Minibinder variants against a LacI family regulator

The starting design was a 71-residue minibinder that lay with one helix and one strand against its target, a LacI family DNA-binding transcriptional regulator from Actinomycetes.

Target sequence: MTDSRMVDGVVLLNVAEDDERLPILRAAPQPGALVGLPADCTGVDVFDLDFEEAGRLMVDHLHRLGHRELVLVSQPEHVVERGGAYVWRLQNAALEAARARGVTLHAAFGSSHQPDVGRDLNALLDAHPGATGLVVNNEAAAAALPTVLHERGLSAPEDLSVVGRYSDEFARTFSLPFSSVESAPDRLGRMAVRQLVRRIEGEVGPDEPHVVRFVSPELVDRGSTGAPPRVPGP

Starting design: GYTVSKGGVTVTIPDVNVGPETMDLIKELAREFLEEVSKLVPDDEELTVTLDVDAPLNMIYVRRDRRPRRN

Modelled complex:
């Protein structure tokens, strides 16, 4: 960027917790809008999915159906290492919701690379044979799961309820049969653009407080959740 | 390049090397930009907005040029 006064505003996408772009943006006279919640929201408008509510929603959904033991497959560890704090927001809220309801939730980092994804899913299912529900906050795991279930002779929701977190577009692209919390990247982008336009055009003055806004997650039912299977008596 | 217009407002995305799904998202943002800006620009003005996409940095730079319409 060789002439910053030619720029009227900036949209930042894929924002990390301690995003290195933010000090530069804050020093510039132009307004900035972010898709992604950083640790420090000073001087910028911020829009993100409510990942805490997403975590609560998925656990509450399975709890209402009668599930008492769940497995959460989280993002790969390197996502957190690169500043993906949303992983912890979702996971910690899910753990708290489970605890509050007397539900056991086993959380584990997943993988992003085949064949590790399939192997790790099988290891998790083997380690927790009493779990009746799977919460998937890992796109690679969601995409691998139909094959893993087929190879194990399992059906969702009959043998294992499955709920993920991903967009409708991702579900269609990979033909995923699982219920999910909508990620809404297009909606977040539109919100950021709308606010940025208002600041550029002077509808929102430079002295007006910056906003932090969350999109409420919605569950999209695709038929992969139901009552836990009956376990024959001992 | 991608260009959309409504009234006196034109939104342009210069050529950028991204995948087709990313390009579709950027085009959706350009259409939203057009809709919002068109509500705010007076009828006697023309405005060109350039959305300069830096895909490696995940940034969209917004540039605009506003002129009164000339007879």

Every structure was predicted and every binding outcome inferred from those models, with nothing measured.

On the binder's first helix, L29, E32, F33, E36, V37 and L40 lined the target from G189 to E203. The binder's fourth strand paired with a target strand, with backbone hydrogen bonds from N58, I60 and V62 to target L13, V11, G9 and D8. Binder R64 and R66 formed salt bridges with target E201. Each variant was made from the best binder so far, the parent sequence, and compared with it.

1. R63Y replaced a strand arginine that rested against target M6 and V7. The edit made little difference to predicted binding. The tyrosine kept both contacts and added target M1 and R5, while binder Y61 lost target V10. Extra contact near the target's N-terminus apparently offered little, and the edit was not kept.

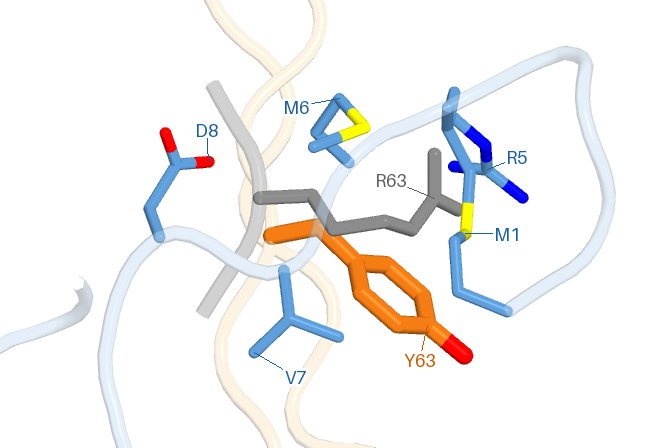
R63Y beside target M1, R5, M6 and V7, with the old side chain gray, the new one orange and target residues blue. Here and below, any dashes link polar atoms that lie close in one sampled model; only those that persist from model to model count as bonds in the text.

2. E32P+R64A changed both helix and strand. E32 had touched target R190 and V193 and paired with R194, while R64 had engaged target D8, I200 and E201. The variant behaved as a compromised binder in the prediction and was dropped. P32 touched only target R190, and A64 kept only its backbone bond to target D8. Proline may have distorted the helix, since binder E36 and V37 also lost target V197, but the two edits were not separated.

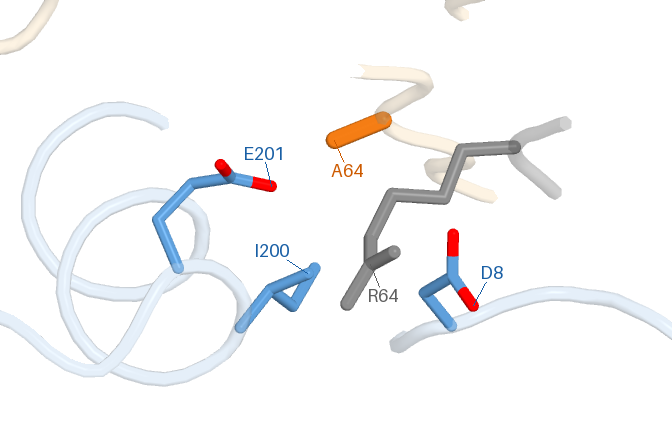
R64A with target D8, I200 and E201.

3. V37Y enlarged a helix residue that lay against target V197. Introducing it raised predicted binding by a large margin. The tyrosine retained that contact and reached target E201, packing against it and forming a hydrogen bond. A ring with a polar tip probably suited this spot, where a hydrophobic surface adjoined a carboxylate. Binder E32 also switched its salt bridge from target R194 to R190, and binder L40 lost its contacts. V37Y was carried forward.

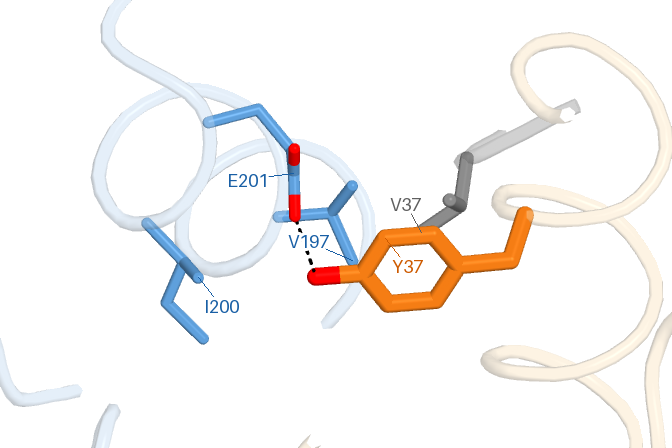
V37Y with target V197, I200 and E201.

4. M59V shortened a strand residue that contacted target L12 and R21. With it in place, modelled binding was about the same as for the parent sequence, which was retained. Valine still met target L12 but fell short of R21, suggesting that methionine's reach was dispensable.

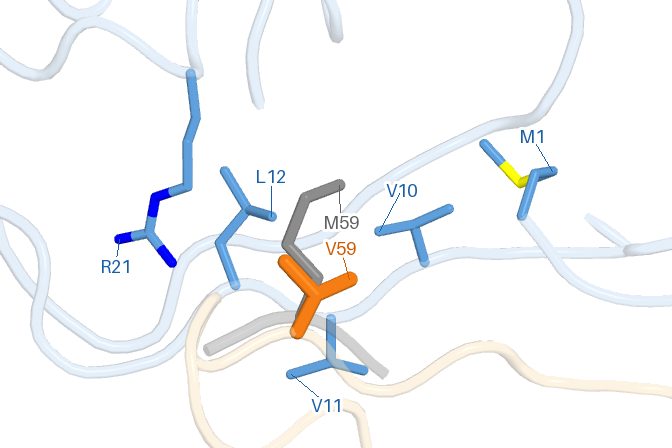
M59V near target L12 and R21.

5. N58W+R63V edited two strand positions. N58 had made backbone bonds to target L13 and R21 and a hydrogen bond to N14, and R63 had touched target V7. The pair left predicted binding essentially unchanged and was not kept. W58 lost the hydrogen bond to target N14 but preserved both backbone bonds, and V63 still met target V7. These positions seemed to depend little on their side chains.

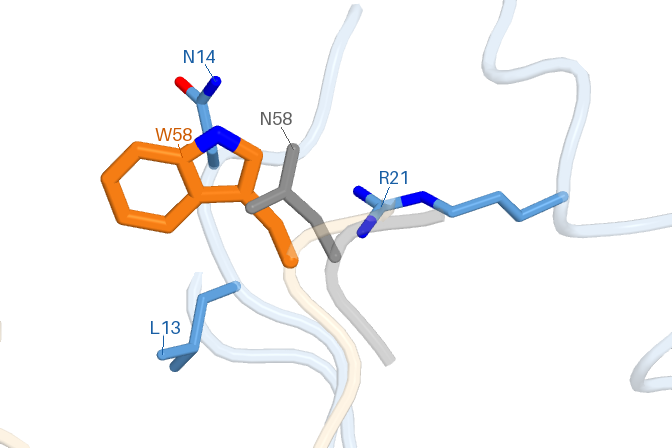
N58W with target L13, N14 and R21.

6. Y61H+R64L replaced a tyrosine touching target T2 and V7 and an arginine that formed salt bridges with target D8 and E201. The modelled variant behaved as a binder equivalent to the parent sequence and was set aside. H61 contacted target V7 and V10. L64 gave up both salt bridges but held its backbone bond to target D8, so the charge appeared unnecessary.

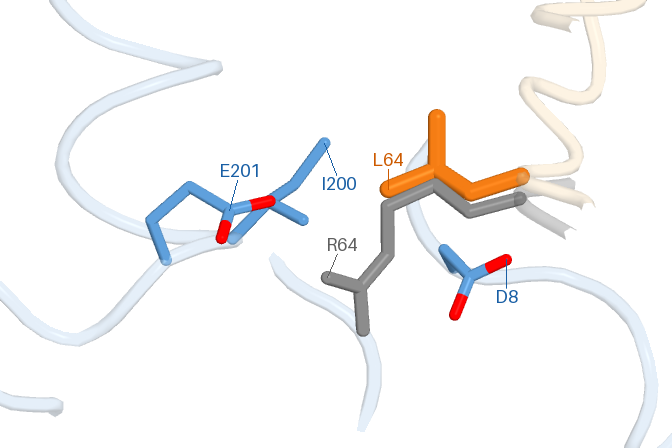
R64L with target D8, I200 and E201.

7. L25W+Y61W placed tryptophans where L25 had met target L13 and Y61 had met target T2 and V7. Introducing them left predicted binding intact, and the parent sequence stayed. W25 spread over target L13, N14 and V35, and W61 over target V7, V10 and A28. However, binder N58 lost its backbone pairing with target L13, which may have offset the added packing.

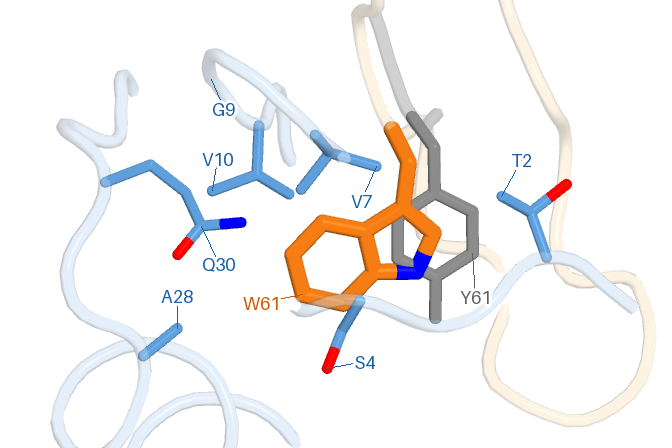
Y61W among target T2, V7, V10 and A28.

8. L57G+R64K changed a loop residue whose backbone bonded to target R21, along with the arginine bridging target D8 and E201. With both in place, computed binding roughly matched that of the parent sequence, and neither was kept. Glycine preserved the backbone bond, which needs no side chain. Lysine retained the backbone bond to target D8 and the salt bridge to E201, so little of importance seemed to be lost.

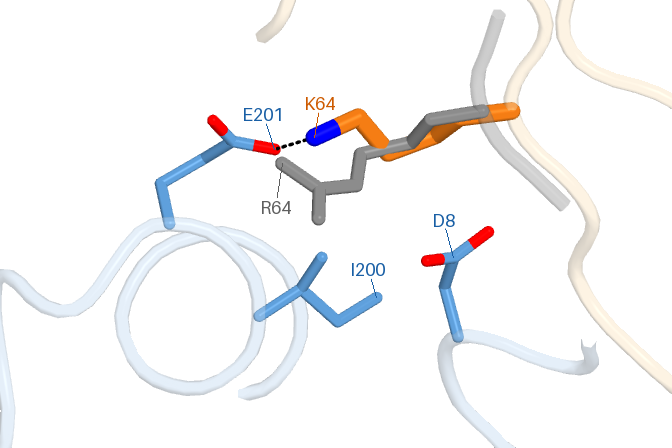
R64K with target D8, I200 and E201.

9. E28H replaced a helix glutamate lying against target D186. The edit did not appreciably change predicted binding. Histidine maintained the contact and added a hydrogen bond to that residue's backbone. Such a bond may gain little over the bonds to water that it displaces. The parent sequence remained as it was.

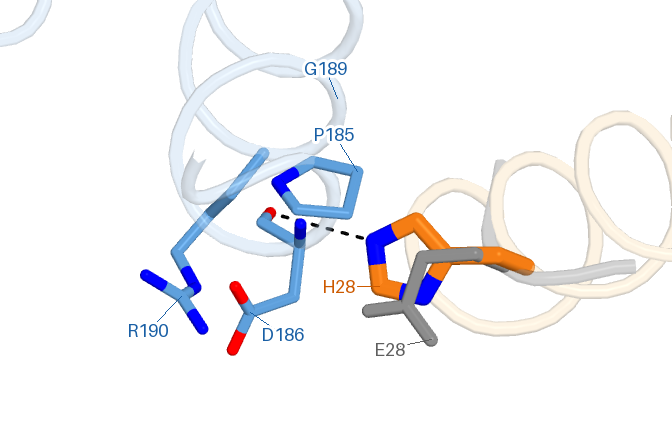
E28H near target P185, D186, G189 and R190.

10. D24I+I60Y changed a helix aspartate with no consistent target contact and a strand isoleucine that touched target V11 and L13. The variant behaved as an improved binder in the prediction, and both edits were carried forward. Binder I24 settled against target E169, F170 and P185. Nearby, binder P20 reached target F170 and binder E21 hydrogen-bonded to target S167. Y60 kept the contacts isoleucine had made, but binder L57 and N58 lost backbone bonds to target R21 and L13, respectively. The new, largely hydrophobic helix patch was the likelier source of the gain, though this variant alone could not establish that.

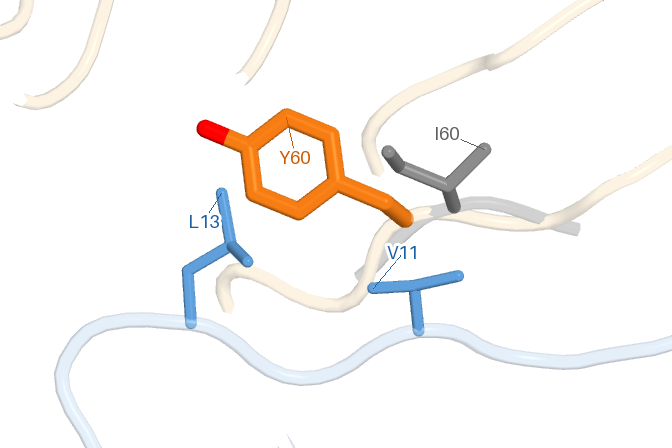
I60Y with target V11 and L13.

11. K39E+M59I reversed the charge of a helix residue that made no lasting target contact and replaced a methionine touching target V10, L12, R21 and I24. Introducing the pair left modelled binding about level, and it was not adopted. E39 also stayed clear of the interface, while I59 kept target L12 and R21. As with valine, a less extended hydrophobic side chain seemed sufficient at position 59.

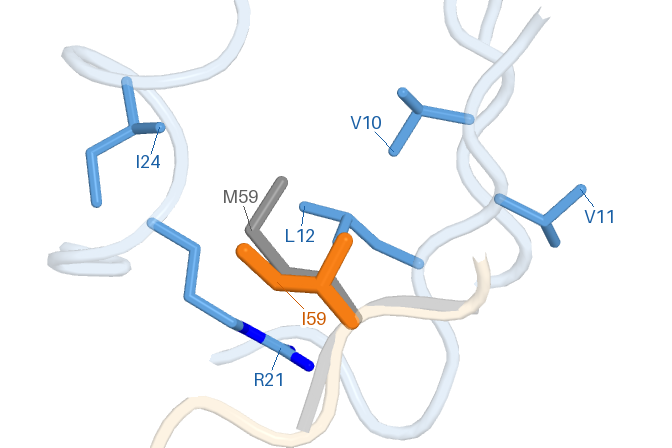
M59I among target V10, L12, R21 and I24.

12. E28H+Y60I revisited histidine at position 28 and restored isoleucine at 60. In this parent sequence, E28 touched target P185 and D186 and sat near the like charge of E169, while Y60 lay on target V11 and L13. With both edits in place, predicted binding was stronger, and the variant became the parent sequence. H28 hydrogen-bonded to target E169, binder P20 gained target F174, and binder L57 and N58 recovered their lost backbone bonds. Relief of charge repulsion and better strand pairing were both plausible causes. This design differed from variant 9 only by D24I, which indirectly supported a contribution from that isoleucine.

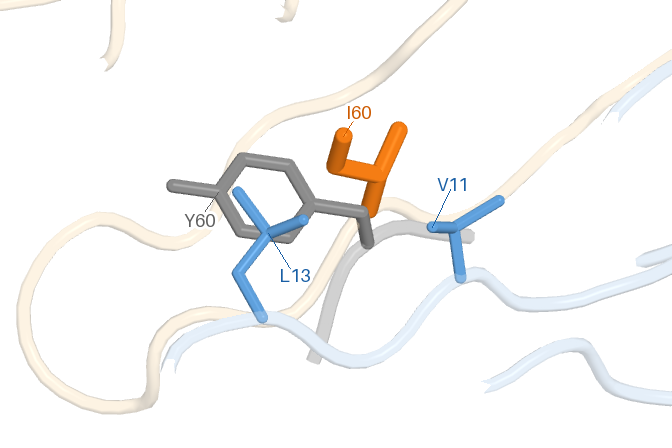
Y60I with target V11 and L13.

13. I24Y+H28Q replaced the isoleucine nestled against target E169, F170 and P185 and the histidine bonded to target E169. The pair hurt predicted binding and was discarded. Y24 only grazed target E169, Q28 scarcely reached target D186, and binder P20 lost target F170 and F174. The start of the helix appeared to have loosened, whether from tyrosine's bulk, the missing histidine bond or both.

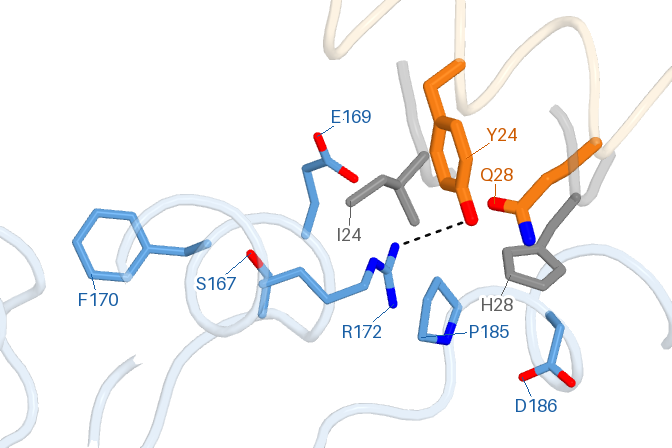
I24Y+H28Q near target E169, F170, P185 and D186.

14. R64M removed the charge from a residue that touched target I200 and formed salt bridges with target D8 and E201. The variant was predicted to bind on a par with the parent sequence and was not kept. Methionine preserved the backbone bond to target D8 and the packing against D8 and I200. This single edit supported the view that the salt bridges added little, and made proline the stronger suspect in variant 2.

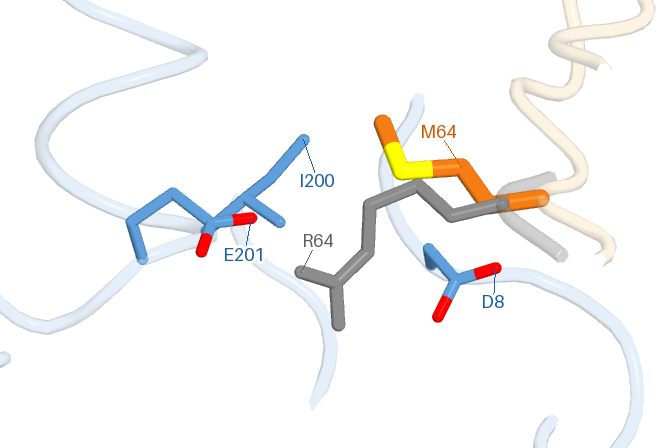
R64M with target D8, I200 and E201.

15. E21Y+L25I altered the early turns of the helix. E21 had hydrogen-bonded to the side chain and backbone of target S167 and touched E139, Y166 and F170, while L25 had met target P185. Introducing the pair lowered predicted binding, so the parent sequence stood. Y21 touched only target F174, I25 just brushed target L13, and binder P20 and I24 both lost target F170. The glutamate's hydrogen bonds may have outweighed its closeness to the like charge of target E139, although a poor fit of the branched I25 could also explain the loss.

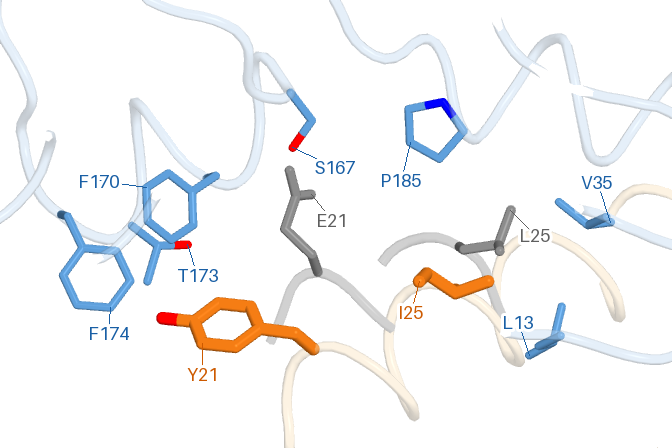
E21Y+L25I near target L13, S167, F170, F174 and P185.

The best design was variant 12, which carried D24I+E28H+V37Y relative to the start. Its predicted binding was far better than that of the starting design, and its interface was modelled with confidence.

Final design: GYTVSKGGVTVTIPDVNVGPETMILIKHLAREFLEEYSKLVPDDEELTVTLDVDAPLNMIYVRRDRRPRRN

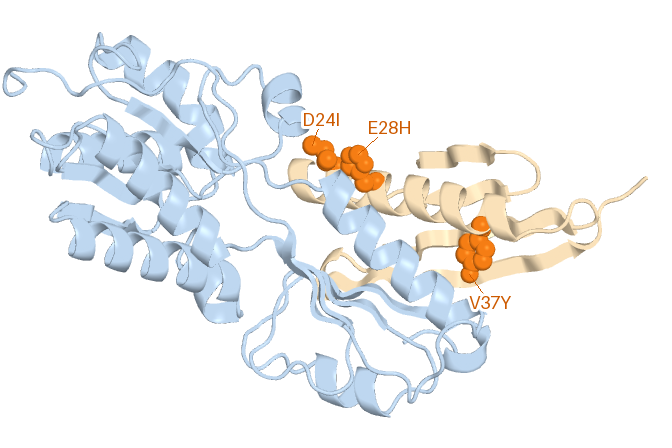
The whole final complex, with the target pale blue, the binder pale orange and the side chains that differ from the start as orange spheres.

Overall, the predictions favored a binder that paired a strand with target residues 8 to 13 and held a helix against the target at both ends. The clearest preference was for tyrosine at binder position 37, covering target V197 and bonding to E201. In mid-helix, binder L29, E32, F33 and E36 covered the surface around target V193 and V197. At the start of the helix, the favored combination was P20, E21, I24, L25 and H28, which offered nonpolar side chains to target F170, F174 and P185 and hydrogen bonds to target S167 and E169.

Along the strand, the predictions favored intact backbone pairing, with isoleucine at binder position 60. Positions 57, 58, 59, 61, 63 and 64 tolerated substitutions, and neither extra aromatic bulk at 58, 61 or 63 nor the charge at 64 brought a clear predicted benefit. The changes to avoid were proline in mid-helix and replacements that loosened the patch around target F170, including tyrosine at binder position 21 or 24, although each was tested only alongside a second edit.